Biochemist: How does the starting antibody Fv sit on its target, a bacterial calcium-binding protein?

Target: MIEEATVDAYNDEEQASGFLTMIQDHLPCSFTALVVGEPVQVVGFDFGEPYETIVMAVCRRKGKRYKINVTTLEWPGPPPQGAEWIEAYRAWLRGT

Starting design: VH: QVQLQQPGAELVKPGASVKLSCKASGYLSDKTVLHWVKQRPGHGLEWIGEINLYSGSTNYNEKIQKKATLTADKSSSTAFMQLSSLTSEDSAVYYCARLRPGYYYDVWGAGTTVTVSS VL: DILLTQSPAILSVSPGERVSFSCRASQSTDAELHWYQQRTNGSPRLLIKYDIFRASGIPSRFSGSGSGTDFTLSINSVESEDIANYYCQQEYRGTITFGSGTKLEIK

The predicted pose of the binder on its target:
């Protein structure tokens, strides 16, 4: 999974871009997740500003939109489809 | 960097058909979805339909009269839209655009201007 | 199905003024709303995604706000390169809808 997400990537920025792509492609939105125990709807994935190197979840709660570091998401039940790509991203971060 | 290349202009006669192309280049996946959007002179944007570039699966706007048939050639990363039985109402700029999973378009072609004249 | 109504059809403002573009949905959904700029003879360009987030490379003078049925695009200090048509857009149940558009003019 890490190798597949980082194919032809030469630096951390390019490798983070590969993870964003794989997460976008494999986690269909929307789904419910927990952020510090609070339920939110995950509606997409994007980079954080200004550096575009941190993979974020785009979340909706009470009609408002937020970007949350994707590694802070927890699952209220079984993980959503494609959640293994978020786990691969977590593992990549620990090795960097 | 994904780019979408479209021919600039097509001149066609009423009643004829035309096949427009949209060639995708850059970093593509098998999840790449392209949309086609029509814009008549002085008018807004009208969604025509979508095609998955890899699988060839399509979905069309049911609220408009079907003029378009969408196909794809995954080996050349090219989507096609055939417009049939052309009338002056079909004179427009036709854009292709890449749909992202959040249902927005991050990349647009330059558009093909179709002119239907006798 | 969703109808997106933009008002007014034409905004005419002076350079440096703040301007706001209105987009109203015919029904409230949880669908995200996106905004595009289209200059004369140009392709549409993504400005705002997910109601409020600027797309990459978009100047900070552009902002989005709103929810439910009422959405706003704002330019806090209009520049001459902002002369364009502006469109809102949503997806609902597999159908893409664009707003009717608002033309920005500089007087």
């Amino acid at each position: 999974m890490i190798e597949e997400a980082t194919v032809d990537a030469y630096n951390d920025e390019e490798q983070a871009s590969g993870f964003l792509t794989m997460i976008q492609d494999h986690l269909p939105c929307s789904f419910t997740a927990l952020v510090v125990g609070e339920p939110v709807q995950v509606v997409g994935f994007d980079f954080g500003e200004p550096y575009e190197t941190i993979v974020m979840a785009v979340c909706r709660r009470k009609g408002k939109r937020y970007k949350i570091n994707v590694t802070t998401l927890e699952w209220p039940g079984p993980p959503p489809q494609g959640a293994e790509w978020i786990e691969a991203y977590r593992a990549w971060l620990r090795g960097t | 960097q994904v780019q979408l290349q479209q021919p600039g202009a097509e001149l066609v006669k009423p009643g004829a058909s035309v096949k427009l192309s949209c060639k995708a280049s850059g970093y593509l996946s098998d999840k790449t979805v392209l949309h086609w959007v029509k814009q008549r002179p002085g008018h807004g944007l009208e969604w025509i339909g979508e095609i998955n570039l890899y699988s060839g699966s399509t979905n069309y706007n049911e609220k408009i009269q079907k003029k378009a048939t969408l196909t794809a050639d995954k080996s050349s990363s090219t989507a096609f839209m055939q417009l049939s039985s052309l009338t002056s109402e079909d004179s427009a700029v036709y854009y292709c655009a890449r749909l992202r999973p959040g249902y927005y378009y991050d990349v647009w072609g330059a558009g093909t201007t179709v002119t239907v004249s006798s | 199905d969703i109808l997106l109504t933009q008002s007014p059809a034409i905004l005419s403002v002076s350079p440096g003024e703040r301007v706001s573009f209105s987009c109203r949905a015919s029904q409230s959904t949880d669908a995200e709303l996106h905004w595009y700029q289209q200059r004369t003879n140009g392709s549409p360009r993504l400005l705002i995604k997910y109601d409020i987030f600027r797309a990459s490379g978009i100047p900070s003078r552009f902002s989005g706000s709103g929810s439910g049925t009422d959405f706003t695009l704002s330019i806090n200090s209009v520049e001459s390169e902002d002369i364009a048509n502006y469109y809102c857009q949503q997806e609902y149940r597999g159908t893409i809808t664009f707003g009717s558009g608002t033309k920005l003019e500089i007087k």

Structural biologist: Heavy-chain loops meet the target's helical Q24 and D25. Light-chain aromatics cover the strands around target V43 and V58, while acidic side chains pair with target R60 and R65. All structures and effects on binding here are computed, not measured. Numbering is sequential along each chain, and the parent is the best design so far.

Biochemist: What about heavy-chain K31H and R100S?

Structural biologist: The lysine rests against target D25, and the arginine hydrogen-bonds to target Q24. This candidate comes out far behind in the prediction, with no reliable pose. Removing positive charge near D25 may be responsible.

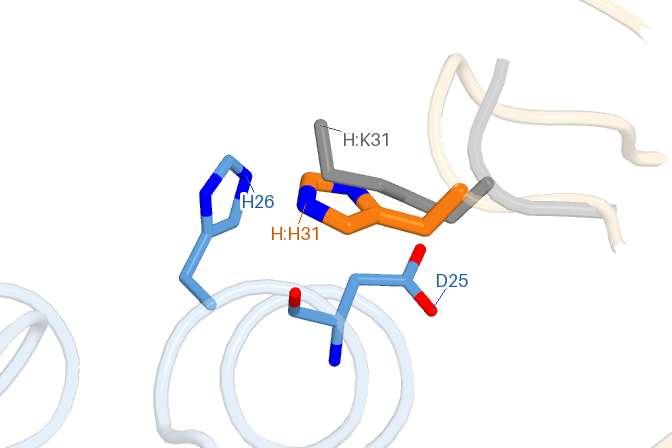
Heavy-chain K31H beside target D25 and H26, with the old side chain gray, the new orange and the target blue. In every panel, a dashed line is a polar contact in that particular model; the text counts only contacts that most of the models share.

Biochemist: And light-chain E32Q, Y50F and D51W?

Structural biologist: Both acids pair with target R65, E32 also with R60, and the tyrosine covers target V43, G44 and V58. The modelled interface deteriorates sharply and its geometry becomes uncertain, plausibly because neutral replacements cannot form those salt bridges.

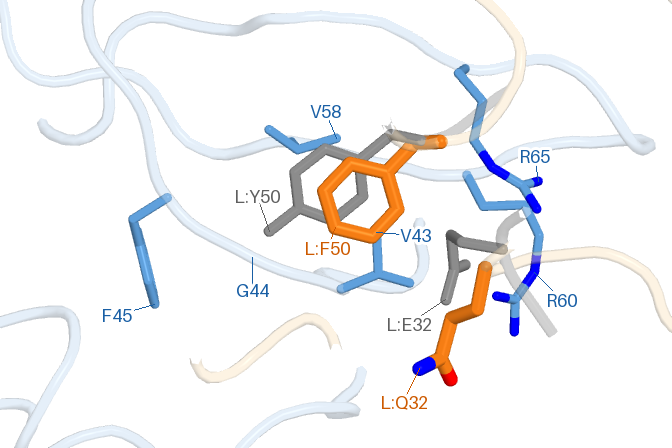
Light-chain Y50F and E32Q, overlaid on the parent's pose, near target V43, R60 and R65.

Biochemist: Heavy-chain S29K with light-chain A31E and F53W?

Structural biologist: The serine hydrogen-bonds to target D25, the alanine grazes target R65, and the phenylalanine lies across target V58 and R65 through K67. This is a much poorer predicted binder. It cannot be placed reliably, though every edit adds bulk, so crowding is possible.

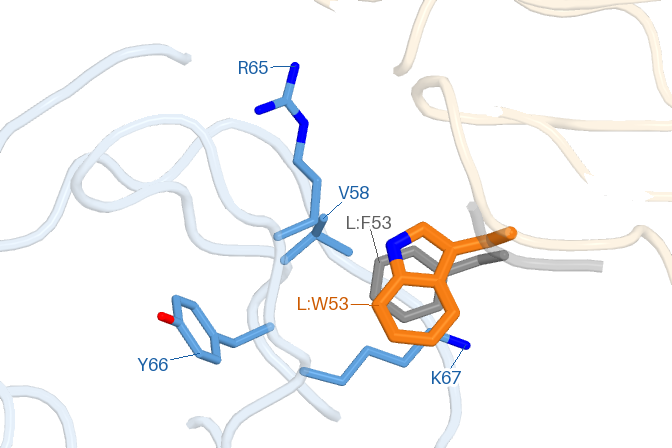
Light-chain F53W beside target V58, R65, Y66 and K67.

Biochemist: Light-chain D30S and F53L?

Structural biologist: The aspartate forms a salt bridge with target R60, and the ring covers the V58 patch. The candidate falls far behind in the prediction. No dependable pose emerges; losing the charge, the flat ring or both could explain it.

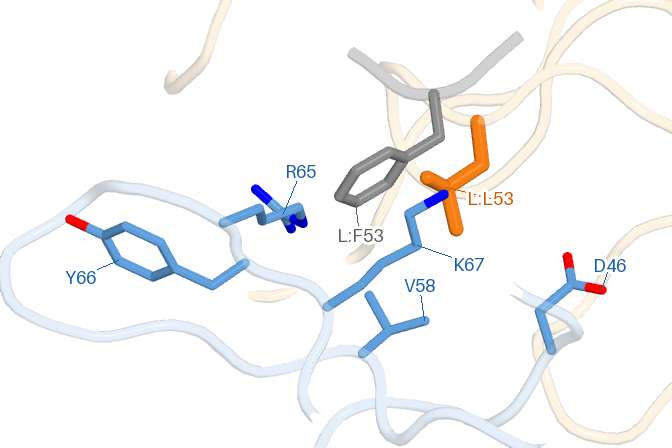
Light-chain F53L near target D46, V58 and R65 through K67.

Biochemist: Heavy-chain K31Y and light-chain S56Q?

Structural biologist: The lysine touches target D25, and the serine hydrogen-bonds to target E52. Predicted binding is about unchanged, so the parent stays. Tyrosine lies against target D25 and H26, while glutamine finds no lasting contact, suggesting neither original side chain is essential.

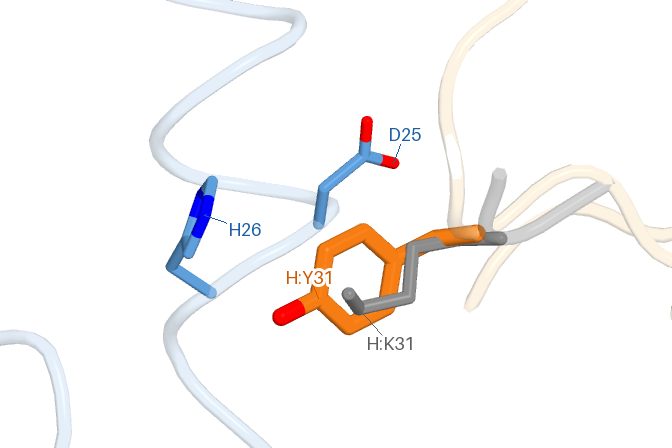
Heavy-chain K31Y beside target D25 and H26.

Biochemist: Light-chain D30N, F53Y and S56G?

Structural biologist: The originals meet the target's R60, V58 patch and E52, respectively. The modelled interface deteriorates greatly, leaving no trustworthy pose. Neutralizing the aspartate is again a suspect, but the ring changes too.

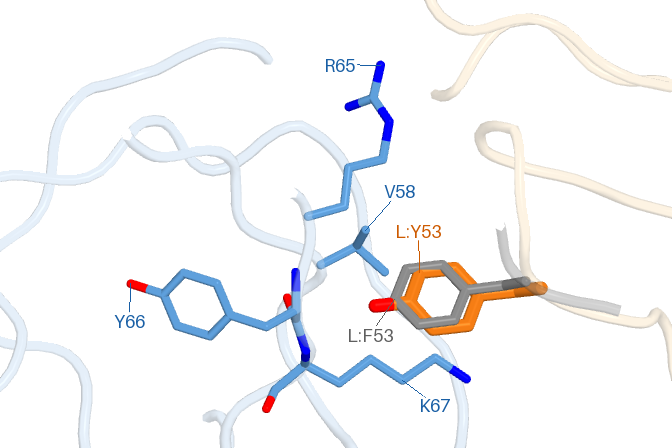
Light-chain F53Y beside target V58 and R65 through K67.

Biochemist: Heavy-chain S29T with light-chain Y50W and S56D?

Structural biologist: The serines hydrogen-bond to target D25 and E52, and the tyrosine covers target V43, G44 and V58. This better predicted binder becomes the parent. Threonine keeps the D25 bond, while aspartate has no stable partner. Tryptophan hydrogen-bonds to the target's V43 backbone and reaches D46, which may help, though no edit is isolated.

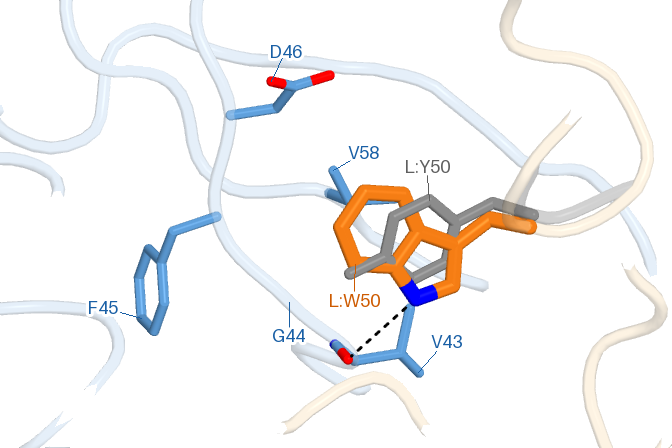
Light-chain Y50W near target V43 through D46 and V58.

Biochemist: Heavy-chain T29S and P101S with light-chain W50Y?

Structural biologist: That reverts the threonine at target D25 and the tryptophan at target V43, and replaces a proline touching target Q24. The modelled interface improves, making this the parent. Heavy-chain S101 still touches Q24, S29 adds target M22, and light-chain Y50 hydrogen-bonds to the target's F45 backbone. Heavy-chain Y27 gains target M22 and the E4 and A5 backbones, while light-chain F53 leaves V58. Removing proline may let the loop settle differently.

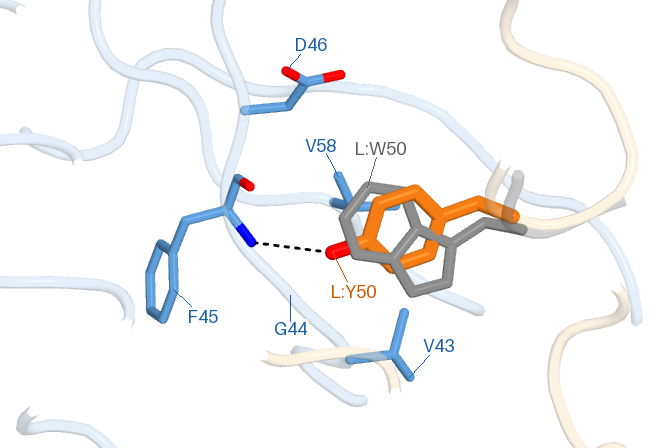
Light-chain W50Y near target V43 through D46 and V58.

Biochemist: Heavy-chain R100Q and S101N with light-chain F53W?

Structural biologist: Both heavy-chain residues contact target Q24, the arginine now also pairs with D25, and the phenylalanine covers target R65 through K67. The prediction puts this candidate far behind, without a settled pose. Losing the arginine's salt bridge is a plausible cause.

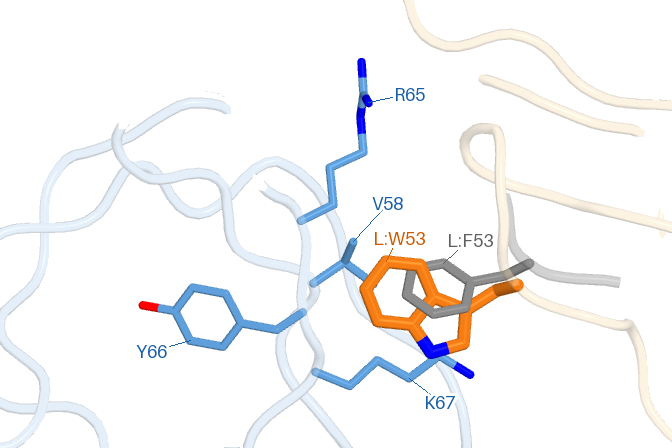
Light-chain F53W with target V58 and R65 through K67.

Biochemist: Heavy-chain Y27N and R100Y with light-chain D30Q?

Structural biologist: On the target, the tyrosine contacts E4, A5, V7, T21 and M22, the arginine holds Q24 and D25, and the aspartate pairs with R60 and R65. This is a far poorer predicted binder. Its placement is uncertain, perhaps because both chains give up charge pairs.

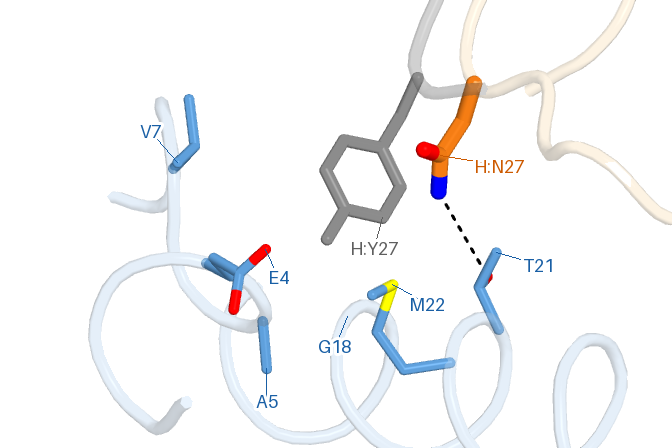
Heavy-chain Y27N near target E4, A5, T21 and M22.

Biochemist: Heavy-chain D30E and light-chain L33N?

Structural biologist: The aspartate hydrogen-bonds to target H26; the leucine has no persistent target contact. The candidate comes out ahead in the prediction, and both edits carry forward. Glutamate keeps that bond and asparagine gains no steady partner, so the contacts don't explain the improvement.

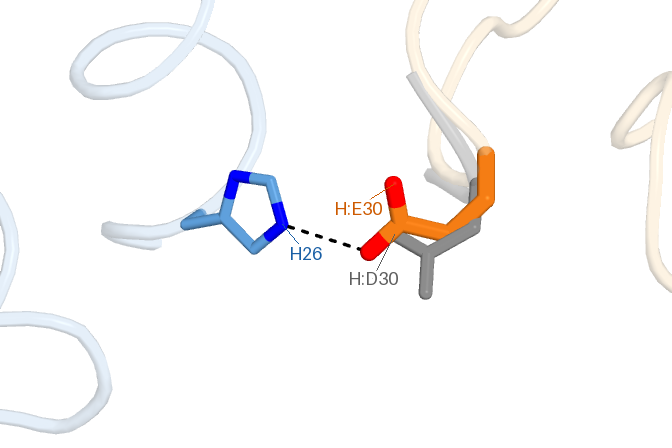
Heavy-chain D30E beside target H26.

Biochemist: Heavy-chain E30Y with light-chain A31D and D51Q?

Structural biologist: The glutamate bonds to target H26, while the alanine's backbone and the aspartate's charge engage target R65. The modelled interface deteriorates markedly. Tyrosine only brushes target V7, the new aspartate has no stable contact, and heavy-chain S29 leaves target M22. Glutamine still hydrogen-bonds to R65 but cannot pair with its charge. These polar losses probably add up.

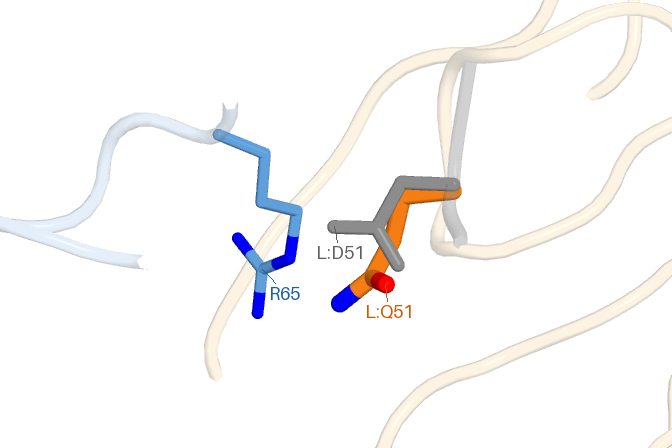
Light-chain D51Q beside target R65.

Biochemist: Heavy-chain K31R with light-chain D30G and F53S?

Structural biologist: On the target, the lysine touches D25 and H26, the aspartate R60 and R65, and the phenylalanine R65 through K67. This candidate lands far behind in the prediction, and its pose shifts. Arginine reaches target H26 through P28 and Q81, glycine bonds to the target's G63 backbone, and serine to target D46. Heavy-chain Y27 loses target E4, G18 and T21. The new bonds apparently cannot replace the old packing.

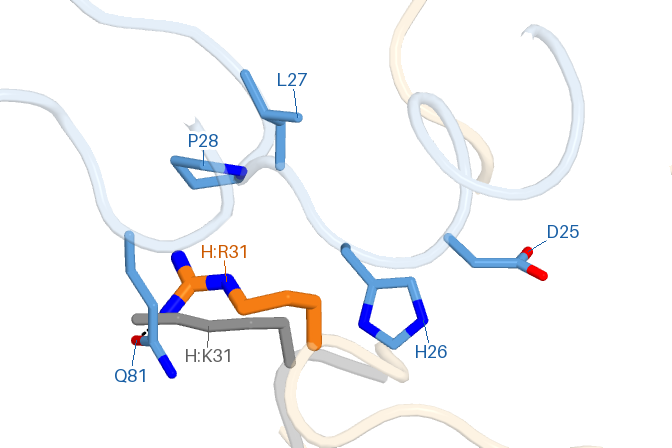
Heavy-chain K31R near target D25 through P28 and Q81, with the parent overlaid on the new pose.

Biochemist: Heavy-chain S29T and S101P with light-chain D30G?

Structural biologist: Heavy-chain S29 meets target M22 and D25, S101 meets target Q24 and the F45 backbone, and the aspartate engages target R60 and R65. The result is a much poorer predicted binder with no clear pose. Proline cannot donate a hydrogen bond, and glycine may loosen its loop. An earlier parent accommodates that threonine and proline, which casts suspicion on the glycine.

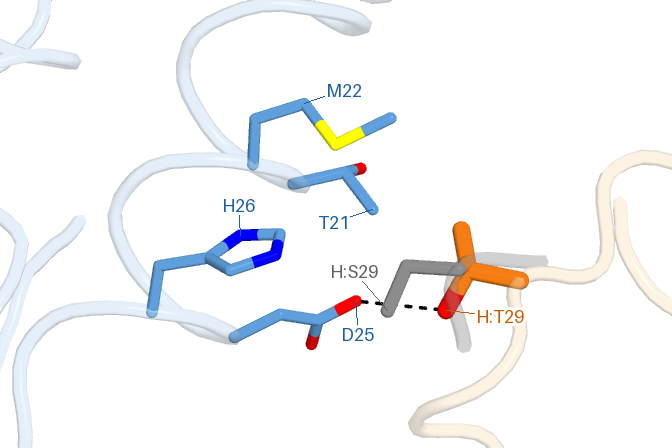
Heavy-chain S29T near target T21, M22, D25 and H26.

Biochemist: Heavy-chain Y27F with light-chain D51S and F53W?

Structural biologist: The tyrosine meets target E4, G18, T21 and M22; the aspartate and phenylalanine both lie against target R65. The prediction is roughly level, and the parent stays. The new phenylalanine merely skims target V7, serine hydrogen-bonds to R65, and tryptophan covers target V58 and R65 through K67. Light-chain A31 loses its R65 bond, but heavy-chain Y103 gains one to the target's C29 backbone. Gains may offset losses.

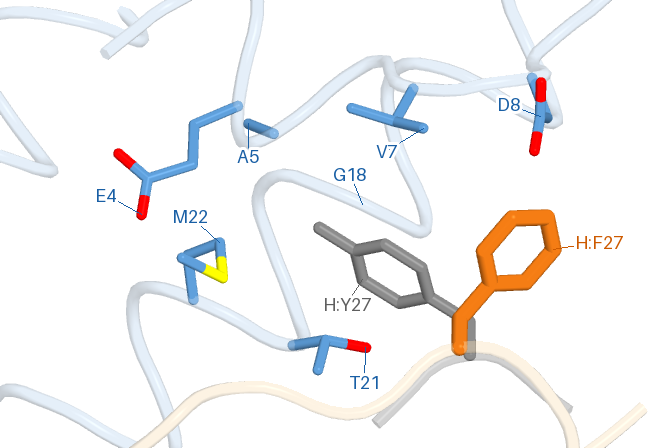
Heavy-chain Y27F near target E4, V7, G18, T21 and M22.

Biochemist: Heavy-chain Y104V and light-chain I52W?

Structural biologist: The tyrosine only grazes target Q24 and F45, and the isoleucine target R65. The modelled interface deteriorates severely. Tryptophan rests on target K64 and R65, while valine makes no lasting contact. Those contacts don't explain the drop; perhaps the tyrosine supports its own loop.

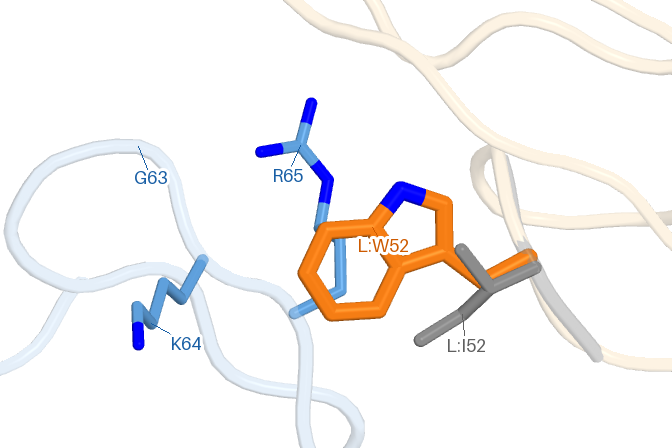
Light-chain I52W beside target G63, K64 and R65.

Biochemist: Which design is best overall?

Structural biologist: The one carrying heavy-chain D30E and P101S with light-chain L33N and S56D. It is a far better predicted binder than the start, with a confidently modelled interface.

Final design: VH: QVQLQQPGAELVKPGASVKLSCKASGYLSEKTVLHWVKQRPGHGLEWIGEINLYSGSTNYNEKIQKKATLTADKSSSTAFMQLSSLTSEDSAVYYCARLRSGYYYDVWGAGTTVTVSS VL: DILLTQSPAILSVSPGERVSFSCRASQSTDAENHWYQQRTNGSPRLLIKYDIFRADGIPSRFSGSGSGTDFTLSINSVESEDIANYYCQQEYRGTITFGSGTKLEIK

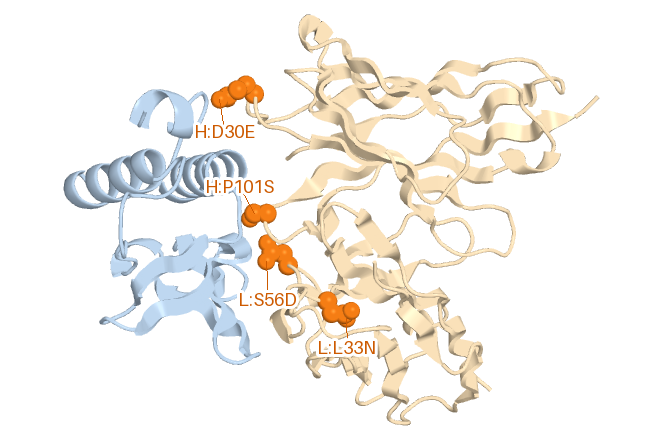
The final complex, with the target pale blue, the binder pale orange and side chains that differ from the start as orange spheres.

Biochemist: So what does this target want?

Structural biologist: Around target R60 and R65, the predictions favor acidic light-chain D30, E32 and D51. Over the strands they favor aromatics at light-chain 50 and 53, with light-chain K49 pairing with target D46. Along the helix from target G18 to H26, they favor aromatic heavy-chain Y27, small polar S29 and S101, E30 as a hydrogen-bond partner for target H26, and positive R100 opposite target D25.

Heavy-chain 31 and light-chain 56 look more permissive, and heavy-chain Y27F with light-chain D51S and F53W is tolerated as a set. The predictions discourage replacing heavy-chain R100 or light-chain D30, or removing the ring at light-chain 53. Every such candidate falls far behind, though always with other edits present, so individual blame remains an inference.